Designing a minibinder against a phage neck terminator protein from Frischella

The target is a neck terminator protein from a phage of the bacterium Frischella, and the sequence shown may be one domain of it. Every structure and outcome described here was computed, not measured, so experiments might tell a different story.

Target sequence: MTITTVQQLDMQGILKMIAVALSLPDDLVIDAANSIDISHYQEYMTVLALSQTEIGSQITYDSDNEVEIIHSVNELVLSVNAYGSRAFQLISQLISSMSLSFMKQWQRQLKIGFLRSSAINTLSTEKPQQVQVELIFSISNIFKADVYIGESVQIITEVNK

The binder is a 67-residue minibinder whose interface was formed by two helices and the loop between them.

Starting design: SLSEEEREEAIEELEGILKAAKIFLGIAKDAIENGDEDLFSDWTEDDVEEVEEEIEYFESLIERLEN

This is the structural model for those sequences.
Amino acid sequence: MTITTVQQLDMQGILKMIAVALSLPDDLVIDAANSIDISHYQEYMTVLALSQTEIGSQITYDSDNEVEIIHSVNELVLSVNAYGSRAFQLISQLISSMSLSFMKQWQRQLKIGFLRSSAINTLSTEKPQQVQVELIFSISNIFKADVYIGESVQIITEVNK
Amino acid sequence: SLSEEEREEAIEELEGILKAAKIFLGIAKDAIENGDEDLFSDWTEDDVEEVEEEIEYFESLIERLEN
Repeated sequence: MTITTVQQLDMQGILKMIAVALSLPDDLVIDAANSIDISHYQEYMTVLALSQTEIGSQITYDSDNEVEIIHSVNELVLSVNAYGSRAFQLISQLISSMSLSFMKQWQRQLKIGFLRSSAINTLSTEKPQQVQVELIFSISNIFKADVYIGESVQIITEVNK
Repeated sequence: SLSEEEREEAIEELEGILKAAKIFLGIAKDAIENGDEDLFSDWTEDDVEEVEEEIEYFESLIERLEN
């Protein structure tokens, strides 16, 4: 059985949305899963996909292509950290922006929907300041699972009773 | 004095939001013109108009705060 991803988390798209929403250069909004040299940055943000938890799923069969289509809706949790003297302001602005009409349109294109944020957490008041929040989204994922008879057909043919 | 400072901060915030909305609209229009199959393929003229109306709304708020 082969599973093909049709639609899933687009981290680069999310990073771009955040950068634009906060008027930050793209290279200052970083996927925390990537190793990047930040030693020269006074102000930057990191985004980490902490978890996805299934809310619901549906399986349908596409007989024309002999595949099962798996539609799942998950709760996606992103941990967002801001560093620098404007760290708290950046996090606060990001949360507020999620309700703007064009931001909801952008979320729709990324197949996510903002649900809520955690409390804002100040993790360090030393230089640079570090402020963190968890942003919770719904996310729609789509997978295809091939329904194939190759192994069964091969076994019957090879056995040759 | 404090009202003046608060008004200037509000204008700066709205200008940032306005810039972001215009950048988003530009990205969307570019994707549509280039035939991007993944992004904005389901956009309609109503979607474009909604964003343009939001931009006009923010422009009007800034104008009122400046006057």

Helix 1 laid a mostly nonpolar face on the target. Ile17 touched the target's Leu100, Ala20 and Ile23 met its Val20, and Ala20, Ala21 and Phe24 gathered around its Phe102. Phe24 also reached the target's Gln105 and Trp106, and Ile27 rested on that same Trp106. In the loop, Phe40 packed against the target's Gln109 and hydrogen-bonded to it through its own backbone, Asp42 formed a salt bridge with the target's Arg108 and a hydrogen bond to Gln109, and Trp43 lay on Gln105. From helix 2, Asp47 also paired with Arg108, Glu50 hydrogen-bonded to the target's Ser101 and Gln105, Val51 touched Phe102, and the Glu54 side chain hydrogen-bonded to the backbone of Ser101 and Phe102. This design was the first parent.

The first step placed two mutations in the middle of helix 1, Ala21→Trp + Phe24→Leu. Predicted binding was sharply reduced, and the parent stayed as it was. Ala21 had packed on the target's Phe102, and Phe24 on Phe102, Gln105 and Trp106. The variant could not be placed reliably, so its new contacts cannot be read. Trp is much bulkier than Ala and may not have fitted so close to the target, though the two mutations were not separated.

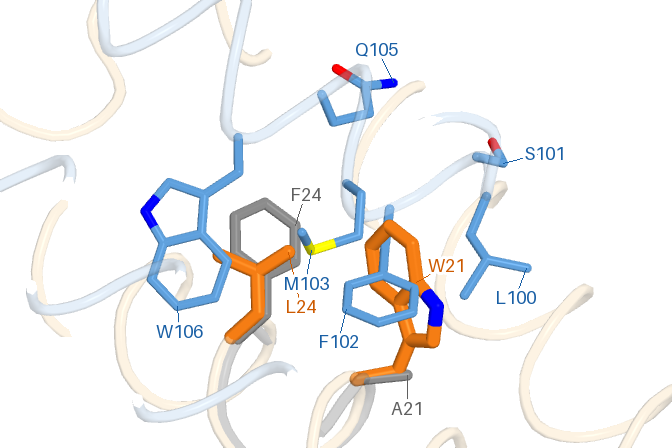
Ala21→Trp + Phe24→Leu, with the variant laid onto the parent's pose: old side chains are gray, new ones orange, and target residues, including Phe102, Gln105 and Trp106, blue. These views use one predicted model apiece and draw its polar contacts as dashes; the text goes by what most predictions agree on, which may be fewer bonds.

The next step combined Ala21→Ile with a mutation near the end of helix 1: Ala21→Ile + Glu33→Ala. It was predicted to boost binding, and the variant became the new parent. Ile21 still packed on the target's Phe102, while residue 33 had no steady target contact before or after. Elsewhere, Leu39 in the loop gained packing on Gln109, but Glu50 lost its hydrogen bonds to Ser101 and Gln105, and Glu54 lost the one to the backbone of Ser101. These contacts do not explain the gain, nor do they show which mutation mattered.

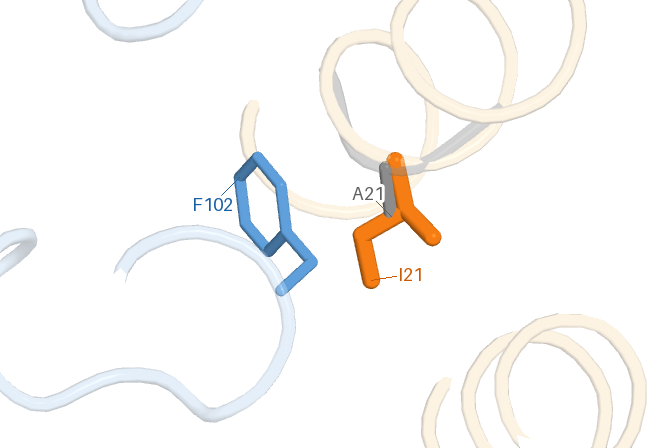
Close-up of Ala21→Ile beside the target's Phe102.

Three mutations on helix 1 followed: Ile17→Phe + Ile23→Val + Phe24→Leu. Predicted binding fell steeply, so the parent was kept. Before the change, Ile17 had packed on the target's Leu100, Ile23 on Val20, and Phe24 on Phe102, Gln105 and Trp106. Again the model gave no dependable placement for the variant. Leu lacks the aromatic ring of Phe, which may have weakened the contact with the target's aromatic residues, but any of the three could have contributed.

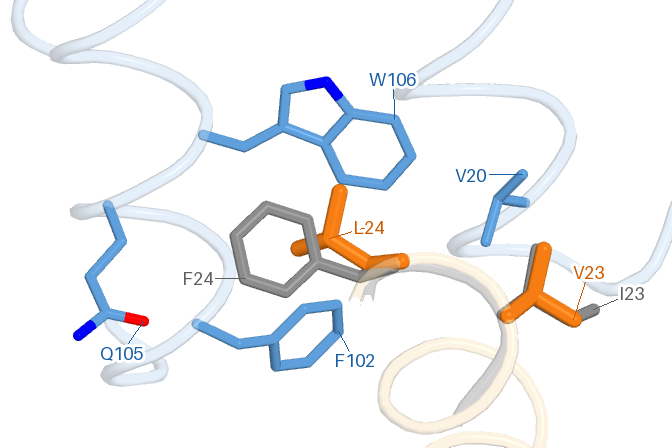
Close-up of Ile23→Val + Phe24→Leu, with the variant laid onto the parent's pose near the target's Val20, Phe102, Gln105 and Trp106.

The following step paired a helix 1 mutation with one in the loop, Phe24→Thr + Phe40→Tyr. This was predicted to diminish binding severely, and the parent did not change. Thr24 kept its packing on the target's Trp106 and added a hydrogen bond to it, but lost Phe102 and Gln105. Tyr40 kept only a faint touch on Gln109, without the backbone hydrogen bond Phe40 had made. The binder also settled differently: Asp42 lost its salt bridge with Arg108, Asp47 formed one, and Trp43 packed on Gln105 and Gln109. Tyr's added polar hydroxyl may have suited the site of Phe40 poorly, but this step alone could not separate the two mutations.

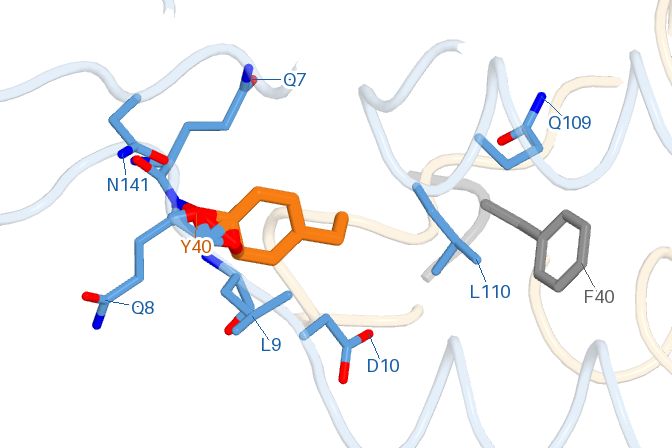
Close-up of Phe40→Tyr, with the old binder laid onto the new pose, near the target's Gln109, Leu110 and Asp10.

The next step touched all three parts of the interface: Ile27→Leu + Phe40→Met + Glu54→Arg. Predicted binding was greatly reduced, leaving the parent in place. In that parent, Ile27 on helix 1 packed on the target's Lys16 and Trp106, Phe40 held Gln109 by packing and a backbone hydrogen bond, and Glu54 on helix 2 only grazed Ser101 and Phe102. No reliable placement emerged for the variant. Replacing the negative Glu54 with a positive Arg may have been unfavorable, but the step did not isolate it.

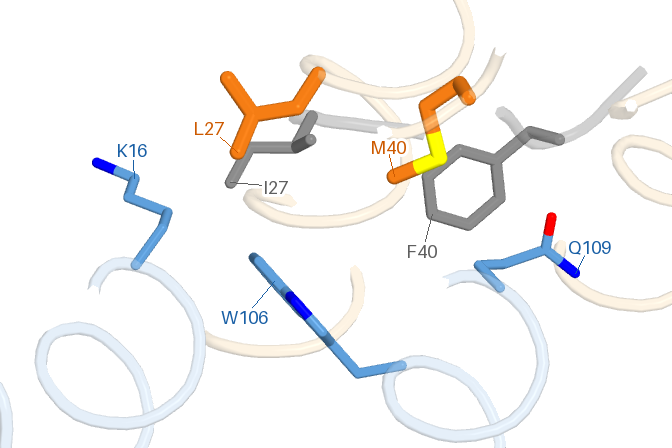
Close-up of Ile27→Leu + Phe40→Met with the target's Lys16, Trp106 and Gln109.

Three nonpolar side chains were then trimmed together, Ile23→Val + Leu39→Val + Phe58→Val. The model predicted a large loss of binding, and the parent remained. Val23 still packed on the target's Val20, and residue 58 on helix 2 had no steady contact either way. The visible change was in the loop, where Leu39 had packed on Gln109 and Val39 scarcely reached it. Val is shorter than Leu, which may account for that lost contact, though hardly for the whole drop.

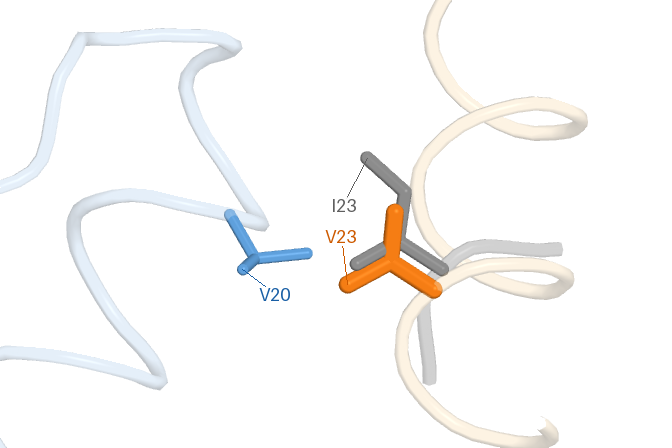
Close-up of Ile23→Val beside the target's Val20.

The next step was Ile21→Ala + Phe24→Thr + Val51→Thr, the first of these restoring the original residue. Predicted binding was improved, and this variant became the parent. Ala21 kept its packing on the target's Phe102. Thr24 gave up Gln105 but still packed on Phe102 and Trp106, and gained a hydrogen bond to Trp106. Residue 51 on helix 2 went from a light touch on Gln105 to no steady contact. Elsewhere, Lys19 now packed on the target's Ser23, Ala20 on its Ala21, and Leu39 on its Leu110. Thr is small and carries a hydroxyl, so it could both pack and hydrogen-bond, which may have helped, although the three mutations came together.

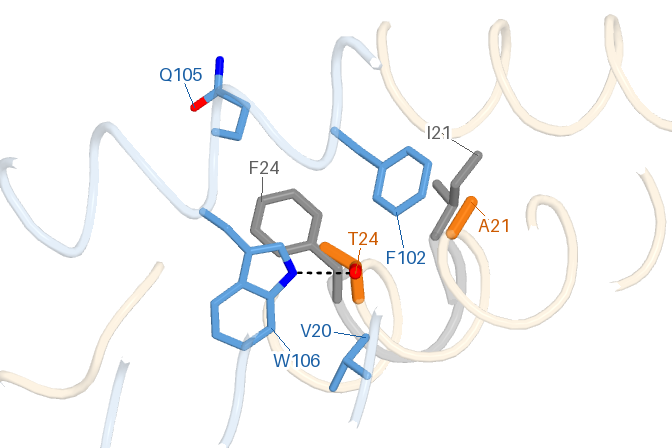
Close-up of Ile21→Ala + Phe24→Thr with the target's Val20, Phe102, Gln105 and Trp106.

Two loop mutations came next, Phe40→Tyr + Asp42→Asn. Predicted binding dropped heavily, and the parent was retained. Phe40 had packed on the target's Gln105, Trp106 and Gln109 and made a backbone hydrogen bond to Gln109; Tyr40 merely brushed Gln109. Asn42 hydrogen-bonded to Gln109 through its backbone but no longer paired with Arg108. Leu39 lost Gln109 and Leu110, and Trp43 lost its hydrogen bond to Gln105, while Trp43 gained packing on Gln109 and Asp47 gained contacts with Gln105. Asn is uncharged and cannot form a salt bridge with Arg108, a likely part of the loss.

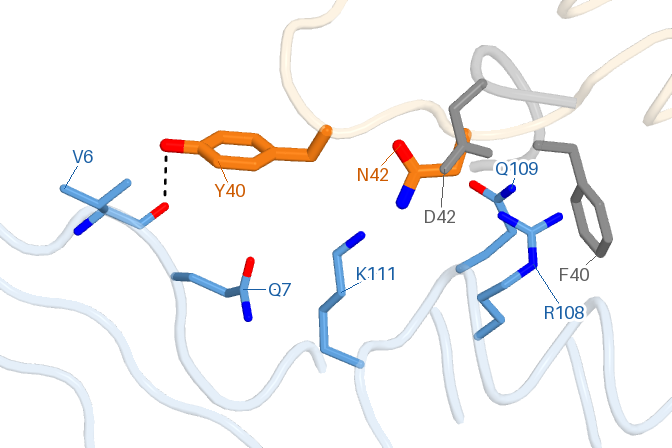
Close-up of Phe40→Tyr + Asp42→Asn, with the old binder laid onto the new pose, near the target's Arg108, Gln109 and Lys111.

The following step was Leu18→Val + Ala31→Ser on helix 1 + Leu39→Lys in the loop. Predicted binding was reduced, plainly but not drastically, so the parent carried on. Residues 18 and 31 had no steady target contact before or after. Lys39 kept the packing of Leu39 on the target's Gln109 and Leu110 and added a salt bridge with Asp10. Glu50 gained a hydrogen bond to Ser101 and Phe58 packed on Leu100, while Glu54 lost its packing on Phe102. The contacts do not account for the decline.

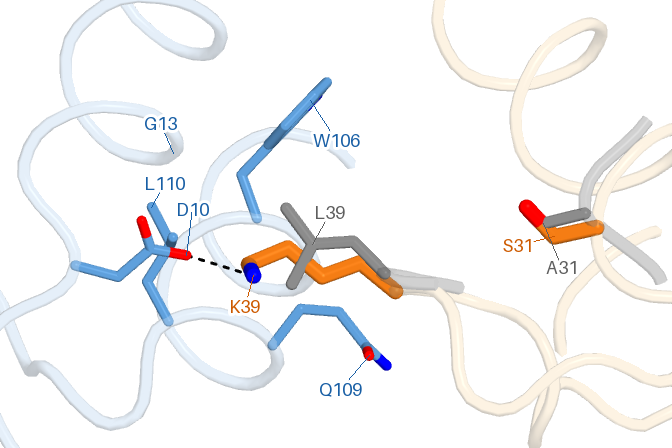
Close-up of Ala31→Ser + Leu39→Lys with the target's Asp10, Gln109 and Leu110.

Next came Phe40→Tyr + Glu66→Gln, the second near the end of helix 2. Predicted binding was much reduced, and the parent stood. Tyr40 still packed on the target's Trp106 but lost Gln105, Gln109 and the backbone hydrogen bond. Asp42 now met Gln109 through its backbone and formed a salt bridge with Lys111, Trp43 traded its hydrogen bond to Gln105 for packing on Gln109, and Glu54 lost its packing on Phe102. Residue 66 had no steady contact in either design, so the added hydroxyl of Tyr40 was the likelier cause.

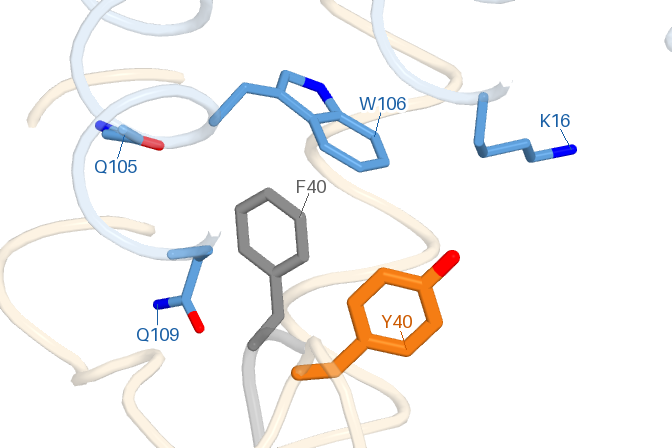
Close-up of Phe40→Tyr with the target's Lys16, Gln105, Trp106 and Gln109.

The same loop mutation was then joined to one early in helix 1, Glu13→Leu + Phe40→Tyr. The pair was predicted to diminish binding strongly, and the parent was unchanged. Leu13 gained packing on the target's Gln93, where Glu13 had made no steady contact. Tyr40 again kept only Trp106, Leu39 lost Gln109, and Asp42 and Trp43 rearranged much as in the previous step. The new contact at residue 13 evidently did not make up for the changes in the loop.

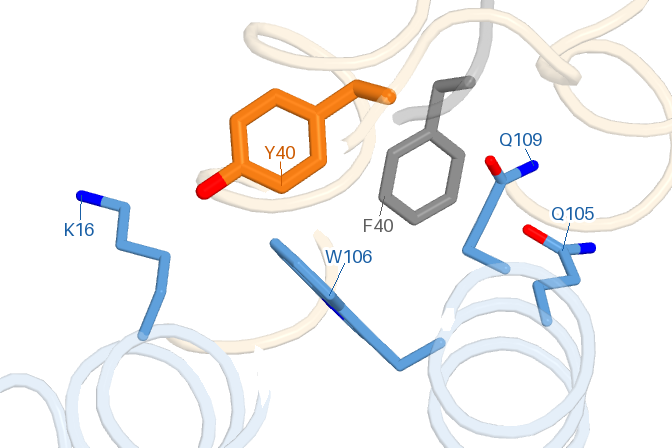
Close-up of Phe40→Tyr, from the step that also carried Glu13→Leu, with the target's Lys16, Gln105, Trp106 and Gln109.

Three charge-changing mutations followed, Glu12→Ile + Leu39→Lys + Glu52→Lys. Predicted binding suffered a large drop, and the parent held its place. Residues 12 and 52 made no steady target contact before or after. Lys39 lost the packing of Leu39 on Gln109 and Leu110, and Phe40 lost its packing on Gln105 and Gln109 along with its backbone hydrogen bond. New contacts from Asp42 and Trp43 to Gln109, and from Asp47 to Arg108, did not compensate. A charged Lys may suit the nonpolar Leu110 less well than Leu does.

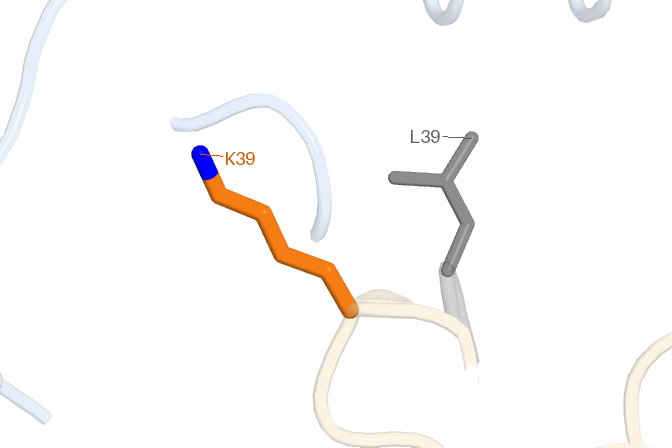
Close-up of Leu39→Lys, with the old binder laid onto the new pose and no target residue close enough to be drawn.

The next step was Glu13→Leu + Glu56→Ala, one mutation on each helix. Predicted binding was unchanged, and the parent was kept. Leu13 made only slight contact with the target's Gln93, and residue 56 touched nothing steadily in either design. Both positions appeared to lie outside the working interface. The result also suggests that Leu13 was not the main problem when it was paired with Tyr40.

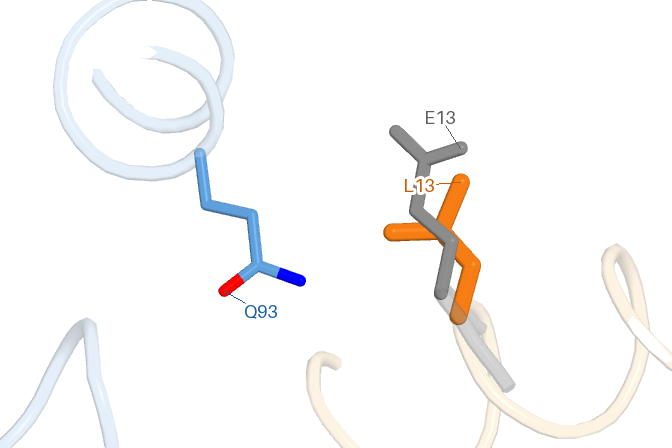
Close-up of Glu13→Leu near the target's Gln93.

Another combination was Leu39→Lys + Asp42→Asn + Arg64→Glu. Predicted binding was again sharply reduced, with no change of parent. Lys39 turned to the target's Asp10, packing on it and forming a salt bridge, but gave up Gln109 and Leu110. Asn42 lost the salt bridge with Arg108 and met Gln109 only through its backbone. Phe40 lost Gln105 and its backbone hydrogen bond to Gln109, while Trp43 and Asp47 shifted their contacts. Residue 64 had no steady contact throughout. The missing negative charge at residue 42 may have contributed, though Lys39 changed at the same time.

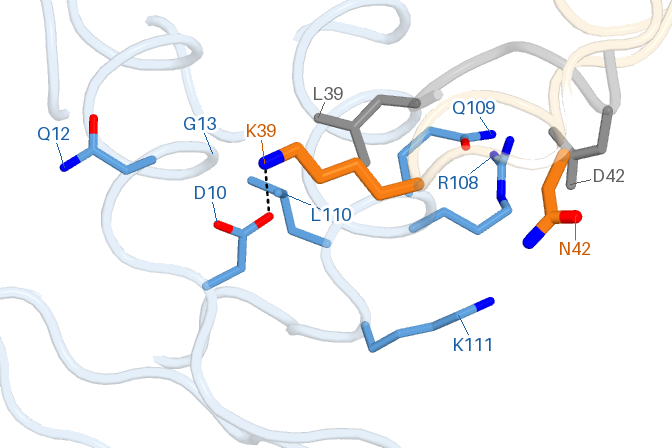
Close-up of Leu39→Lys + Asp42→Asn with the target's Asp10, Arg108, Gln109 and Leu110.

The next trio was Lys19→Leu + Asp36→Lys + Phe40→Asn. The model predicted far weaker binding, so the parent remained. Lys19 on helix 1 had packed on the target's Ser23, Asp36 in the loop had no steady contact, and Phe40 had held Gln105, Trp106 and Gln109. The variant had no trustworthy placement. Asn is polar and has no aromatic ring, so it probably could not replace Phe40 against Trp106, but the other mutations may also have mattered.

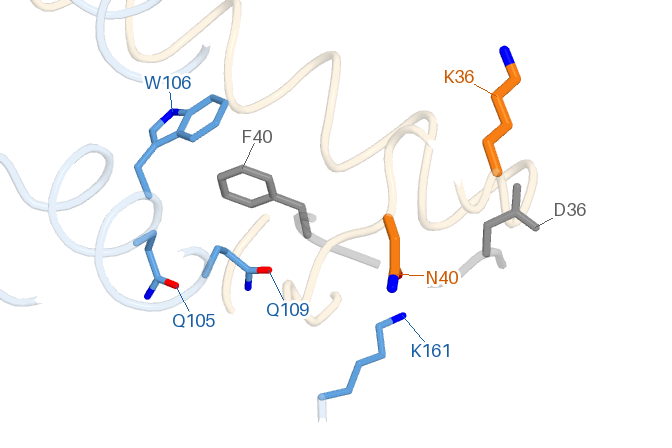
Close-up of Asp36→Lys + Phe40→Asn, with the variant laid onto the parent's pose, near the target's Gln105, Trp106, Gln109 and Lys161.

Three acidic residues were then replaced, Asp42→Asn + Glu50→Ser + Glu54→Asn. Predicted binding was severely reduced, and the parent was not replaced. Asn42 kept a hydrogen bond to the target's Gln109 but lost the salt bridge with Arg108. Glu54 had hydrogen-bonded to the backbone of Ser101 and Phe102 and packed on both; Asn54 barely met Ser101. Thr24 also lost its packing on Phe102, and residue 50 had no steady contact either way. Asn is shorter than Glu, which may explain the lost reach at residue 54.

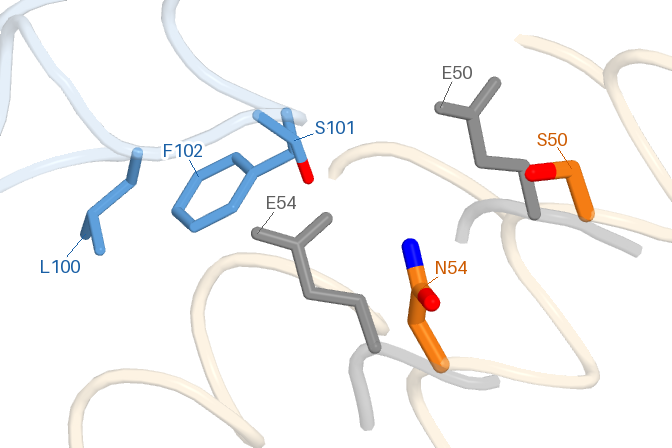
Close-up of Glu50→Ser + Glu54→Asn with the target's Leu100, Ser101 and Phe102.

The next step made two conservative mutations, Ile23→Leu + Glu50→Asp. Predicted binding stayed level, and the parent was kept. Ile23 had packed on the target's Val20, while Leu23 touched Val20 and Ser23 only lightly. Residue 50 had no steady contact before or after. Leu is as nonpolar as Ile and similar in size, which may be why the swap was tolerated.

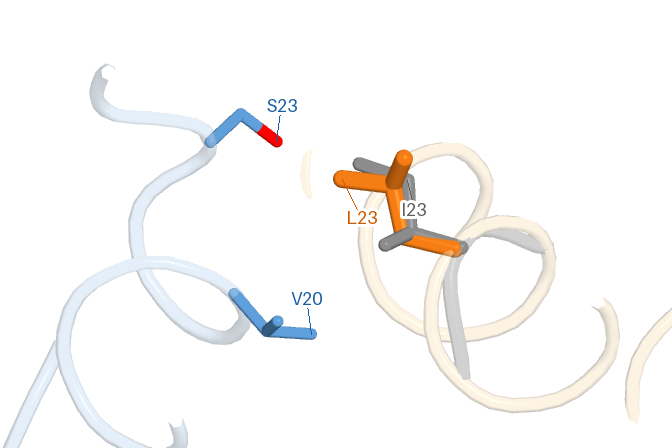
Close-up of Ile23→Leu with the target's Val20 and Ser23.

The best design overall was therefore the parent set by Ile21→Ala + Phe24→Thr + Val51→Thr. It differs from the start at three positions, with Thr24, Ala33 and Thr51, and its predicted binding is far better than the starting design's.

Final design: SLSEEEREEAIEELEGILKAAKITLGIAKDAIANGDEDLFSDWTEDDVEETEEEIEYFESLIERLEN

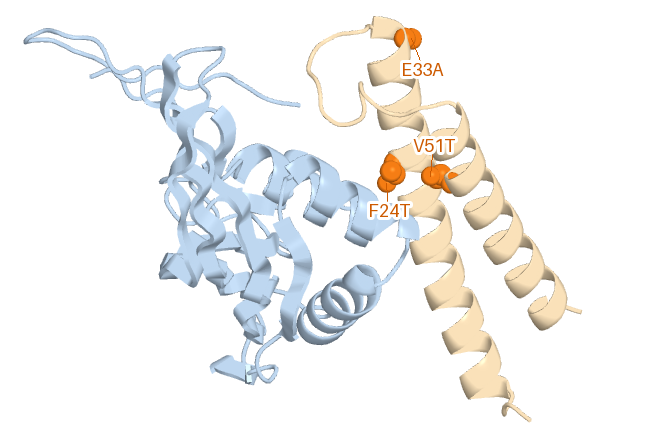
The whole final complex, with the target pale blue, the binder pale orange, and the side chains that differ from the start shown as orange spheres.

For this target, the predictions favor a nonpolar helix 1 face, a loop anchored by Phe40 and Asp42, and a Glu at position 54. Phe40 has the most consistent support: Tyr, Met and Asn there all came with large predicted losses, always alongside other mutations. An aromatic side chain without a polar group seems to suit the patch formed by the target's Gln105, Trp106 and Gln109. At position 42, a negative charge facing the target's Arg108 is favored, since every variant with Asn lost that salt bridge and scored poorly in company. Glu54 reaches the backbone of Ser101 and Phe102, and neither Arg nor Asn appeared in a successful variant.

On helix 1, position 21 accepted Ala or Ile against the target's Phe102, while Trp appeared only in a loss. Position 24 favors a small side chain that can pack and hydrogen-bond at Trp106; Thr succeeded once Phe40 was left intact, whereas Leu appeared only in losses. Ile or Leu looks suitable at position 23, with Val more doubtful. Leu39 is best kept nonpolar and long enough to reach Gln109 and Leu110, as both Val and Lys came with losses. Ile17 and Ile27 are prudent to keep, though each was tested only once and in combination. New contacts at the edge, such as Leu13 on Gln93 or Lys39 on Asp10, brought no predicted gain and are a poor trade for disturbing the loop.